# Side-chain preferences of a nanobody against UPF0235 protein COB72_03540

A site that mixes exposed strand backbone, nonpolar helical residues and charged side chains poses a problem of balance: a binder must cover the nonpolar surface while compensating polar groups for the water they lose. Such a site on the bacterial UPF0235 protein COB72_03540 was examined with a series of nanobody variants. All structures and changes in binding reported here were predicted, not measured.

Target sequence: MASNPQEPILIRIKAVPGASRDAIAGLLGDRLKIRISAAPEDGKANKAICKLLAKALDIKPAQIEIYKGHTNPEKTVKLVGCSLEHISRALDIDAAVIQLEPN

Starting nanobody: QVQLVESGGGVVQPGRSLRLSCAASGFTDSIQAMGWYRQAPGKQRELVARIRVYIESTNYADSVKGRFTISRDNSKNTMYLQMNSLKPEDTAVYYCAASESSADDSPPDYWGQGTQVTVSS

Predicted complex (target, then binder):
């Protein structure tokens, strides 16, 4: 893996209610299933999603943002400075399945 | 400081069950995985089961698949190993471990002191 700057990556996620803790729950079709217990008010669920992804990927929160679907359980997340290969290894998935090609 | 304390070991007859517990304290957001390892006399320490912290994913050694189950409770402060259908070859010291790496073959960064499991008539 080269250390060159990497293009932004867009991934498709599906937020679902979590019972006791936030966790990445594998694939749901072409989306990454994410259990989130935080309430949707004041963007709390979106903040929790980004925090969880940052921890799971071992990257900084500034590298992640909700790109589309701020009020929808089906969301697109933008990642910068993170390769598709890294996402696949860290999340134990084939990240190409959930990648949304940039417009 | 991450500290890991195992409990639940003992002497049991073949075919019986035991449940090991690992109480974790000082657990930080940097911990990516936890697991159980075992070491029999004269053998190298081997992975038994691994569970990831932020991802719903578990891995098992082939020798224990279908018999052992790793889990964490809702508080994330305790990890368990349910050991069913125990065999004499499961006799070992069992160690709780935690890792700051999500890589499957990364060595753990933190270890408990171990708990003895003996399966014998």
């Amino acid at each position: 893996m080269a250390s060159n700057p990497q293009e932004p990556i867009l991934i498709r996620i599906k937020a679902v209610p979590g019972a006791s803790r936030d966790a990445i729950a594998g694939l749901l079709g072409d989306r990454l299933k994410i259990r989130i217990s935080a309430a949707p008010e004041d963007g709390k669920a979106n903040k929790a999603i980004c925090k969880l992804l940052a921890k799971a990927l071992d990257i900084k929160p500034a590298q992640i943002e909700i790109y589309k679907g701020h009020t929808n359980p089906e969301k697109t997340v933008k990642l910068v400075g993170c390769s598709l290969e890294h996402i696949s290894r860290a999340l134990d998935i084939d990240a190409a399945v959930i990648q949304l090609e940039p417009n | 400081q991450v500290q890991l304390v195992e409990s639940g070991g003992g002497v049991v007859q073949p075919g019986r069950s035991l449940r090991l517990s690992c109480a974790a304290s000082g657990f930080t957001d940097s911990i990516q995985a936890m697991g159980w390892y075992r070491q029999a006399p004269g053998k190298q320490r081997e992975l038994v089961a691994r569970i990831r912290v932020y991802i719903e994913s578990t891995n098992y050694a082939d020798s224990v698949k279908g018999r052992f189950t790793i889990s964490r409770d809702n508080s994330k402060n305790t990890m368990y190993l349910q050991m069913n259908s125990l065999k004499p070859e499961d006799t070992a010291v069992y160690y709780c471990a935690a890792s700051e790496s999500s890589a499957d073959d990364s060595p753990p960064d933190y270890w408990g002191q171990g708990t003895q499991v003996t399966v014998s008539s």

Numbering runs sequentially along each chain and follows no antibody scheme. Each step made one mutation in the best design so far and was compared with that design. Mutations were carried forward only where stated.

## CDR1 and CDR2 at the target's strand and helix

Step 1 made Tyr54→Val in CDR2. The tyrosine had packed against target Leu52, Lys55 and Ala56 and formed a main-chain hydrogen bond with Ile24. Predicted affinity fell sharply. No reliable binding pose emerged, possibly because the short, branched valine could not cover this helical patch.

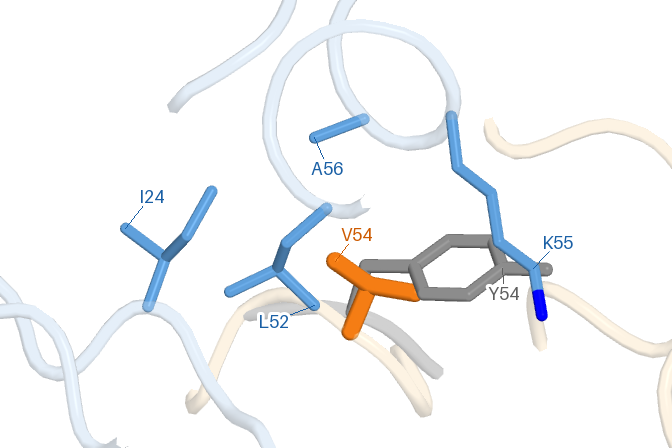
Tyr54→Val, with the old side chain in gray, the new one in orange, and target Ile24, Leu52, Lys55 and Ala56 in blue. Only one of the repeated predictions is pictured each time, with dashes for its possible hydrogen bonds; the description keeps to bonds found in a majority of the models.

In step 2, Gln32→Glu changed a CDR1 residue that hydrogen-bonded to the backbone of target Lys55. The fall in predicted affinity was large, and the complex could not be modelled with confidence. Glutamine can donate a hydrogen bond to a backbone carbonyl, which glutamate would probably repel.

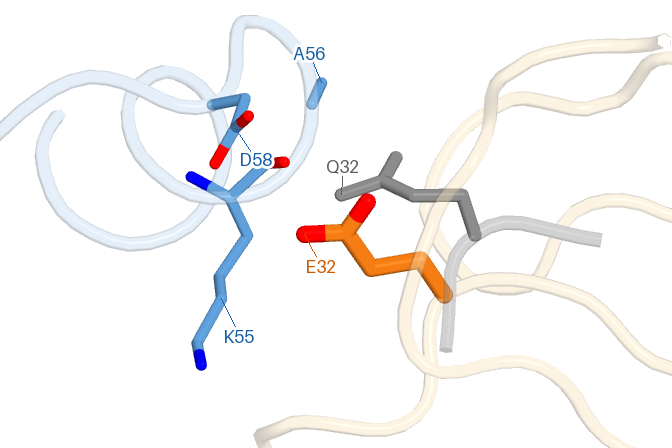
Gln32→Glu beside target Lys55, Ala56 and Asp58.

Binder Glu56 in CDR2 paired its backbone with target Ile24, rested on Ala25 and formed a salt bridge with Arg35. With Glu56→Trp in step 3, predicted affinity fell. The nanobody's placement became uncertain, so loss of the negative charge was only a tentative explanation.

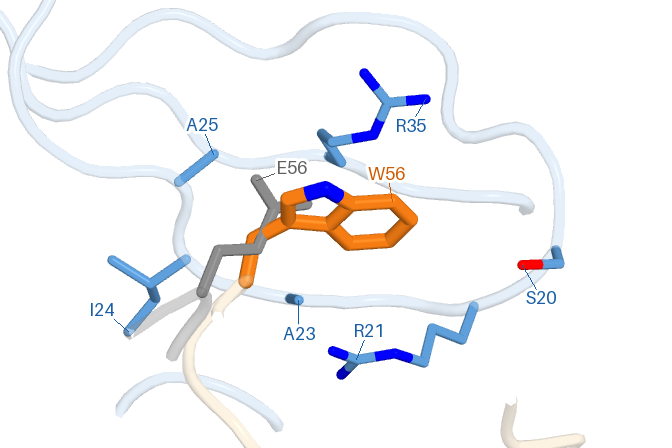
Glu56→Trp among target Arg21, Ala23, Ile24, Ala25 and Arg35.

## CDR3 and CDR2 around the target's helices

Step 4 introduced Asp104→Pro at a CDR3 position with no persistent target contact. Predicted affinity rose, and the mutation was kept. Proline made no lasting contact either, so contacts did not explain the gain, although it may have restricted the loop's motion.

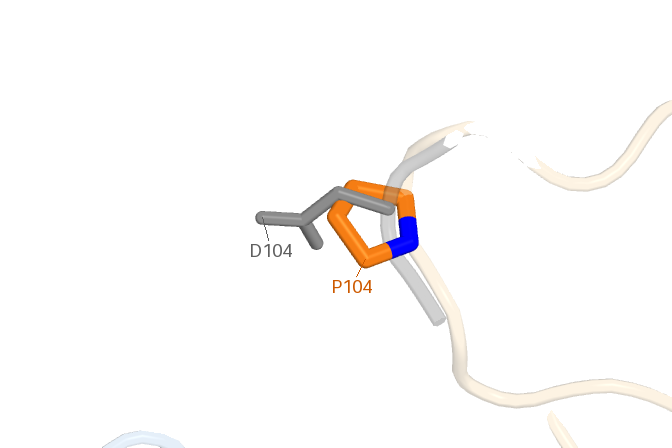
Asp104→Pro, with no target residue near enough to be drawn.

Step 5, Tyr54→Asp, replaced the ring lying against target Leu52, Lys55 and Ala56. Predicted affinity fell steeply, and no dependable pose was found. A short carboxylate was presumably a poor match for the hydrocarbon surface of these residues.

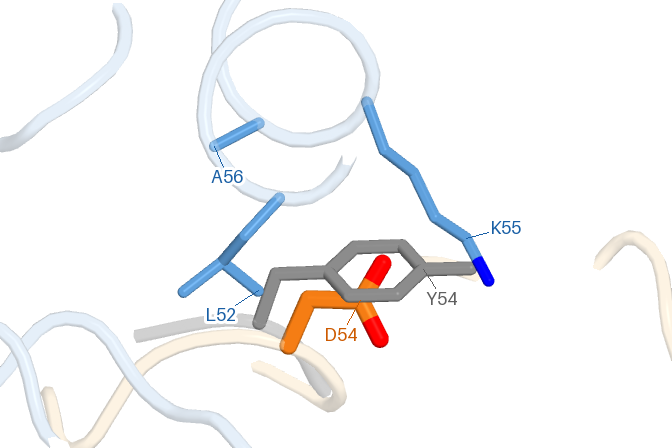
Tyr54→Asp facing target Leu52, Lys55 and Ala56.

Ser102→Pro, in step 6, altered another CDR3 residue that lacked a stable target contact. It raised predicted affinity and was carried forward. The proline rested on target Ala90, and binder Ser57 gained a hydrogen bond to target Asp92. Added packing and a stiffer loop could both have contributed.

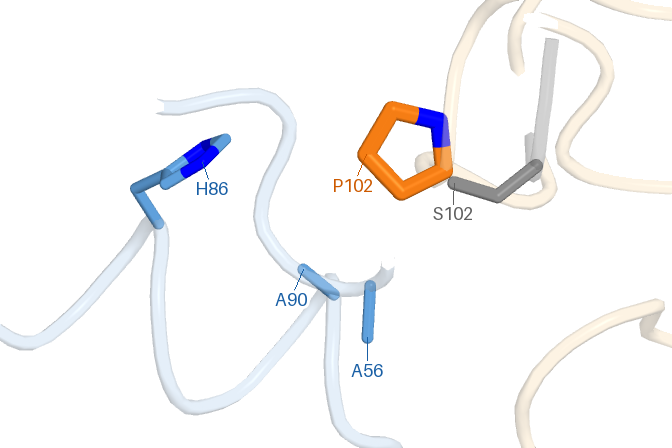
Ser102→Pro near target Ala56, His86 and Ala90.

In step 7, Asp105→Glu lengthened a CDR3 side chain that formed a salt bridge with target Arg89. Predicted affinity held about level. Glutamate made the same bridge, suggesting that the flexible arginine accommodated either length.

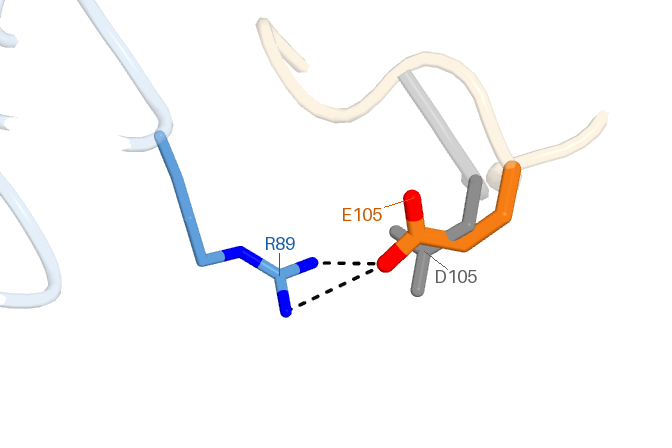
Asp105→Glu opposite target Arg89.

## The target's strand and the surroundings of Ala90

Step 8 made Glu56→Phe, removing the acid that lay on target Ala25 and paired with Arg35. A large fall in predicted affinity followed. Phenylalanine kept the backbone bond to target Ile24 and touched Arg21, Ala23, Ala25 and Arg35, but broader packing apparently could not replace the charge.

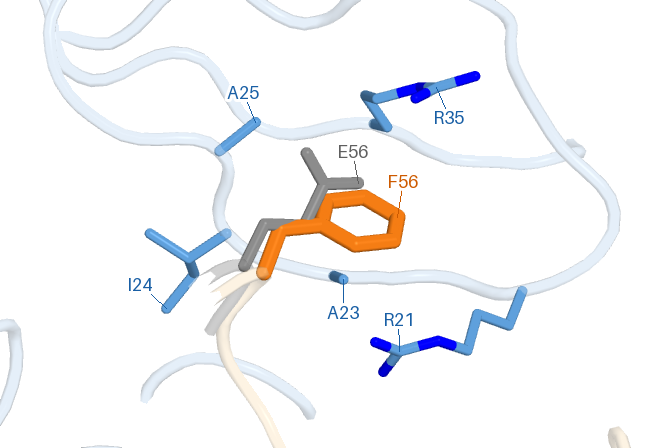
Glu56→Phe with target Arg21, Ala23, Ile24, Ala25 and Arg35.

Binder Arg52 in CDR2 hydrogen-bonded to the backbone of target Ala90. Step 9, Arg52→Trp, lowered predicted affinity. Tryptophan lay against target Asp92 without making that bond, probably because its rigid ring could not position a donor as arginine did.

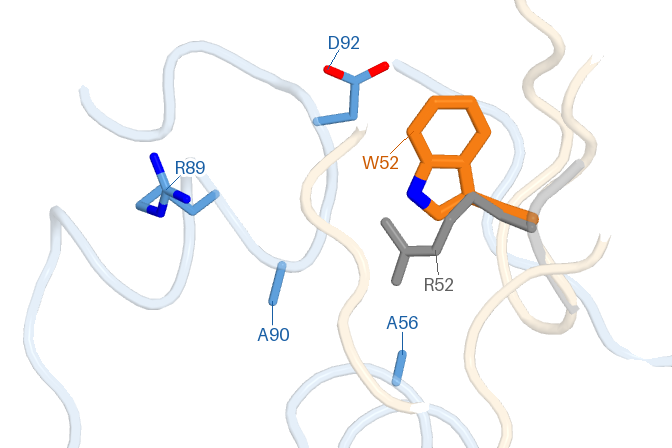
Arg52→Trp near target Ala56, Arg89, Ala90 and Asp92.

Step 10, Pro102→Ala, removed the ring resting on target Ala90. Predicted affinity fell. Alanine had no regular contact with the target, and the bond from binder Ser57 to target Asp92 disappeared. Since serine had behaved similarly, the benefit seemed to come from proline itself rather than from losing a hydroxyl.

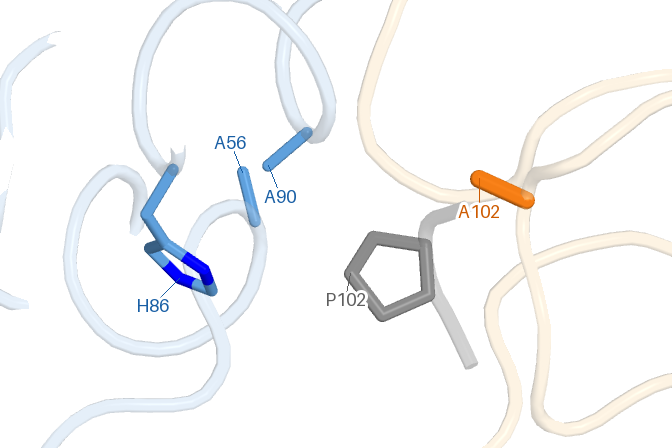
Pro102→Ala alongside target Ala56, His86 and Ala90.

## CDR1 and the CDR2 contacts around target Ile24

Step 11 made Met34→Ile at a CDR1 position that did not consistently touch the target. Predicted affinity was essentially unchanged. Isoleucine likewise stayed out of the interface, and the nanobody's framework residue Asn74 lost its packing against target Arg21 at no evident cost.

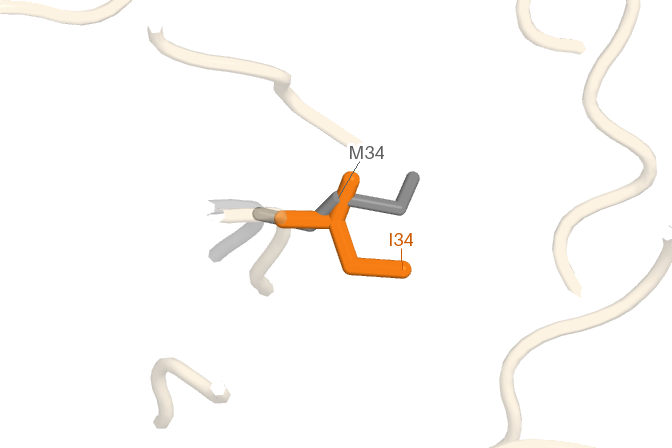
Met34→Ile, with no target residue within drawing distance.

In step 12, Tyr54→Met put a flexible chain in place of the ring covering target Leu52, Lys55 and Ala56. Predicted affinity fell, though less than it had with valine or aspartate. Methionine preserved the bond to target Ile24 and the packing on Leu52 and Lys55 but missed Ala56, suggesting that a long nonpolar chain was a partial substitute.

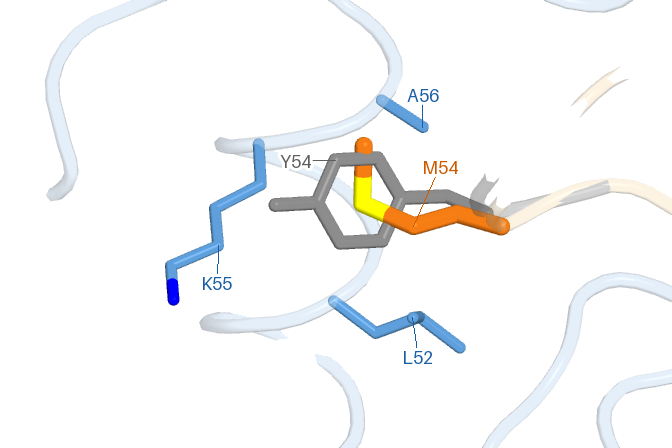
Tyr54→Met beside target Leu52, Lys55 and Ala56.

Glu56→Gln, in step 13, neutralized the partner of target Arg35 with little change in shape. Predicted affinity dropped sharply. Glutamine held the backbone bond to target Ile24 and touched Ala23 and Ala25, but the salt bridge was gone, as was the bond from binder Ser57 to target Asp92. This pointed to charge as the important property.

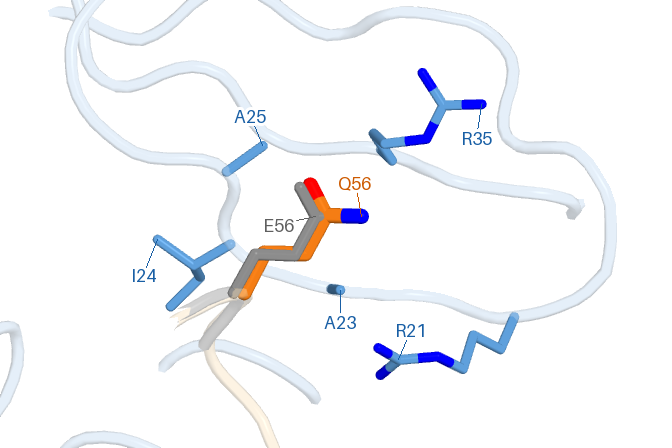
Glu56→Gln among target Arg21, Ala23, Ile24, Ala25 and Arg35.

Step 14 made Tyr54→Glu, again at the contact with target Leu52, Lys55 and Ala56. The result was a steep fall in predicted affinity. Glutamate formed salt bridges with target Arg21 and Lys55 and kept the earlier contacts except Ala56. Binder Arg52 gained a hydrogen bond to the backbone of target Ala56, while binder Asp29 stopped packing on target Lys55. The new polar contacts seemingly did not repay the lost aromatic surface.

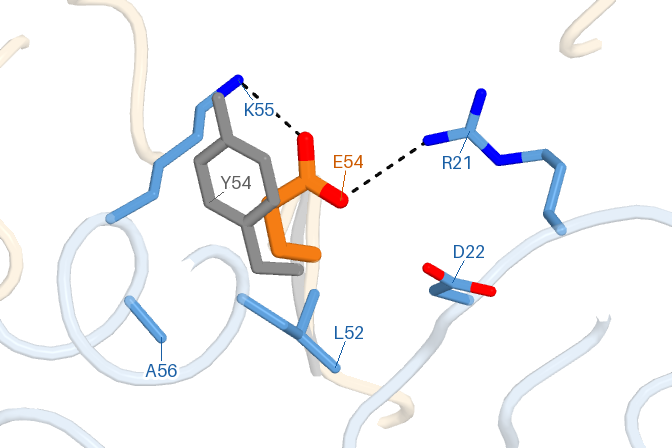
Tyr54→Glu with target Arg21, Asp22, Leu52, Lys55 and Ala56.

In step 15, Glu56→Tyr exchanged the carboxylate paired with target Arg35 for a phenol. Predicted affinity fell by a wide margin. Tyrosine made the same contacts as phenylalanine, and its neutral hydroxyl appeared to be no substitute for an acid. The contacts did not explain why tryptophan had cost less than either.

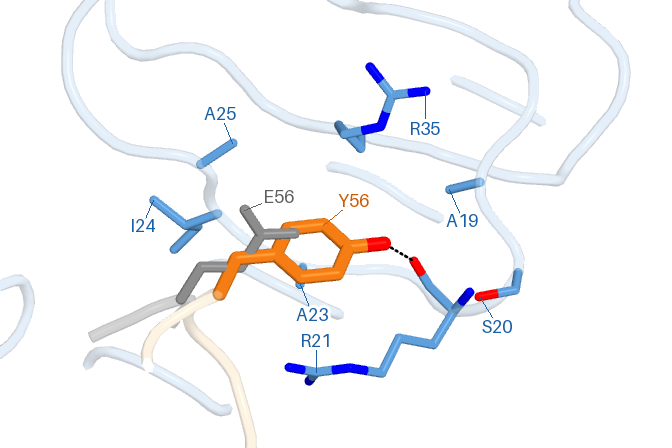
Glu56→Tyr near target Arg21, Ala23, Ile24, Ala25 and Arg35.

## The target's His86 helix and Arg35 strand

Step 16 made Ala103→Tyr in CDR3, where alanine only grazed target Arg89. Predicted affinity rose greatly, and the mutation was retained. Tyrosine hydrogen-bonded to target His86 and packed against His86, Arg89 and Ala90, probably covering surface that a methyl group could not reach. Binder Glu56 and Pro104 gained packing on target Ala23 and Asp92, respectively, while binder Ser57 lost its bond to target Asp92 and binder Pro102 left target Ala90.

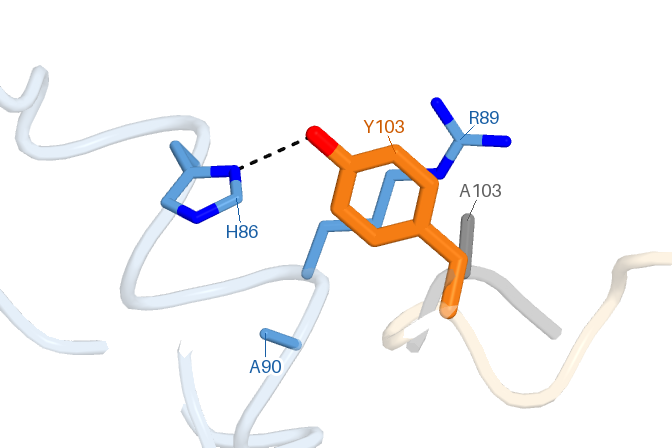
Ala103→Tyr beside target His86, Arg89 and Ala90.

Step 17, Glu56→Asp, shortened a residue that now touched target Ala23, Ala25 and Arg35 while bonding to Ile24 and bridging to Arg35. Predicted affinity stayed about the same. Aspartate kept only the Ile24 backbone bond and the Ala25 contact. Negative charge near the target's arginines therefore seemed to matter more than a particular salt bridge.

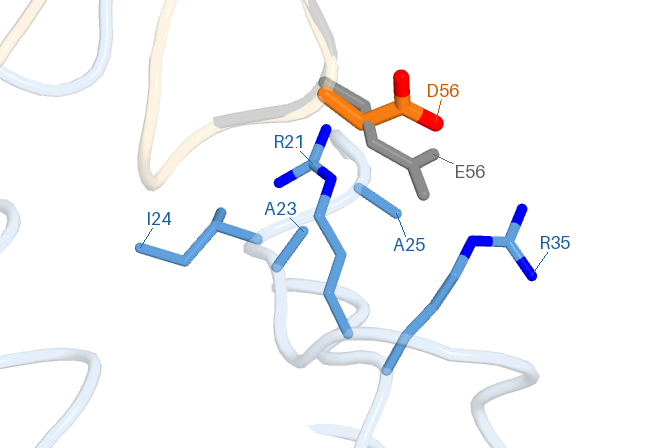
Glu56→Asp with target Arg21, Ala23, Ile24, Ala25 and Arg35.

## The whole interface

The best design overall was Ser102→Pro/Ala103→Tyr/Asp104→Pro. Its predicted affinity was far above that of the start, and its interface was modelled with confidence.

Final nanobody: QVQLVESGGGVVQPGRSLRLSCAASGFTDSIQAMGWYRQAPGKQRELVARIRVYIESTNYADSVKGRFTISRDNSKNTMYLQMNSLKPEDTAVYYCAASESPYPDSPPDYWGQGTQVTVSS

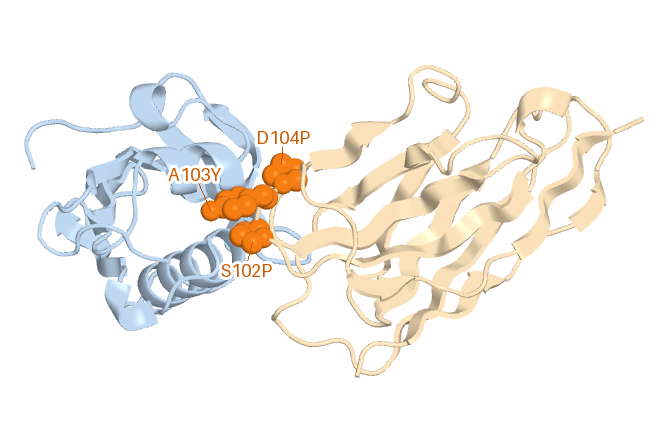
The final complex, with the target in pale blue, the nanobody in pale orange and the side chains that differ from the start as orange spheres.

In CDR2, the predictions favored backbone pairing with target Ile24, a large, mostly nonpolar residue at binder position 54, preferably tyrosine, and either acid at position 56. Binder Gln32 and Arg52, which hydrogen-bonded to the target's backbone, were each preferred to the one alternative tried. Binder Asp29 paired with target Lys55, and binder Ile55 packed on target Ile24 and Leu91, but neither was varied.

In CDR3, they favored Tyr103 against target His86, Arg89 and Ala90, flanked by Pro102 and Pro104, which ended up on target Asp58 and Asp92. Either acid at binder position 105 suited target Arg89.

The predictions disfavored small or acidic residues at binder position 54, neutral ones at 56, glutamate at 32 and tryptophan at 52, even where the replacement added contacts.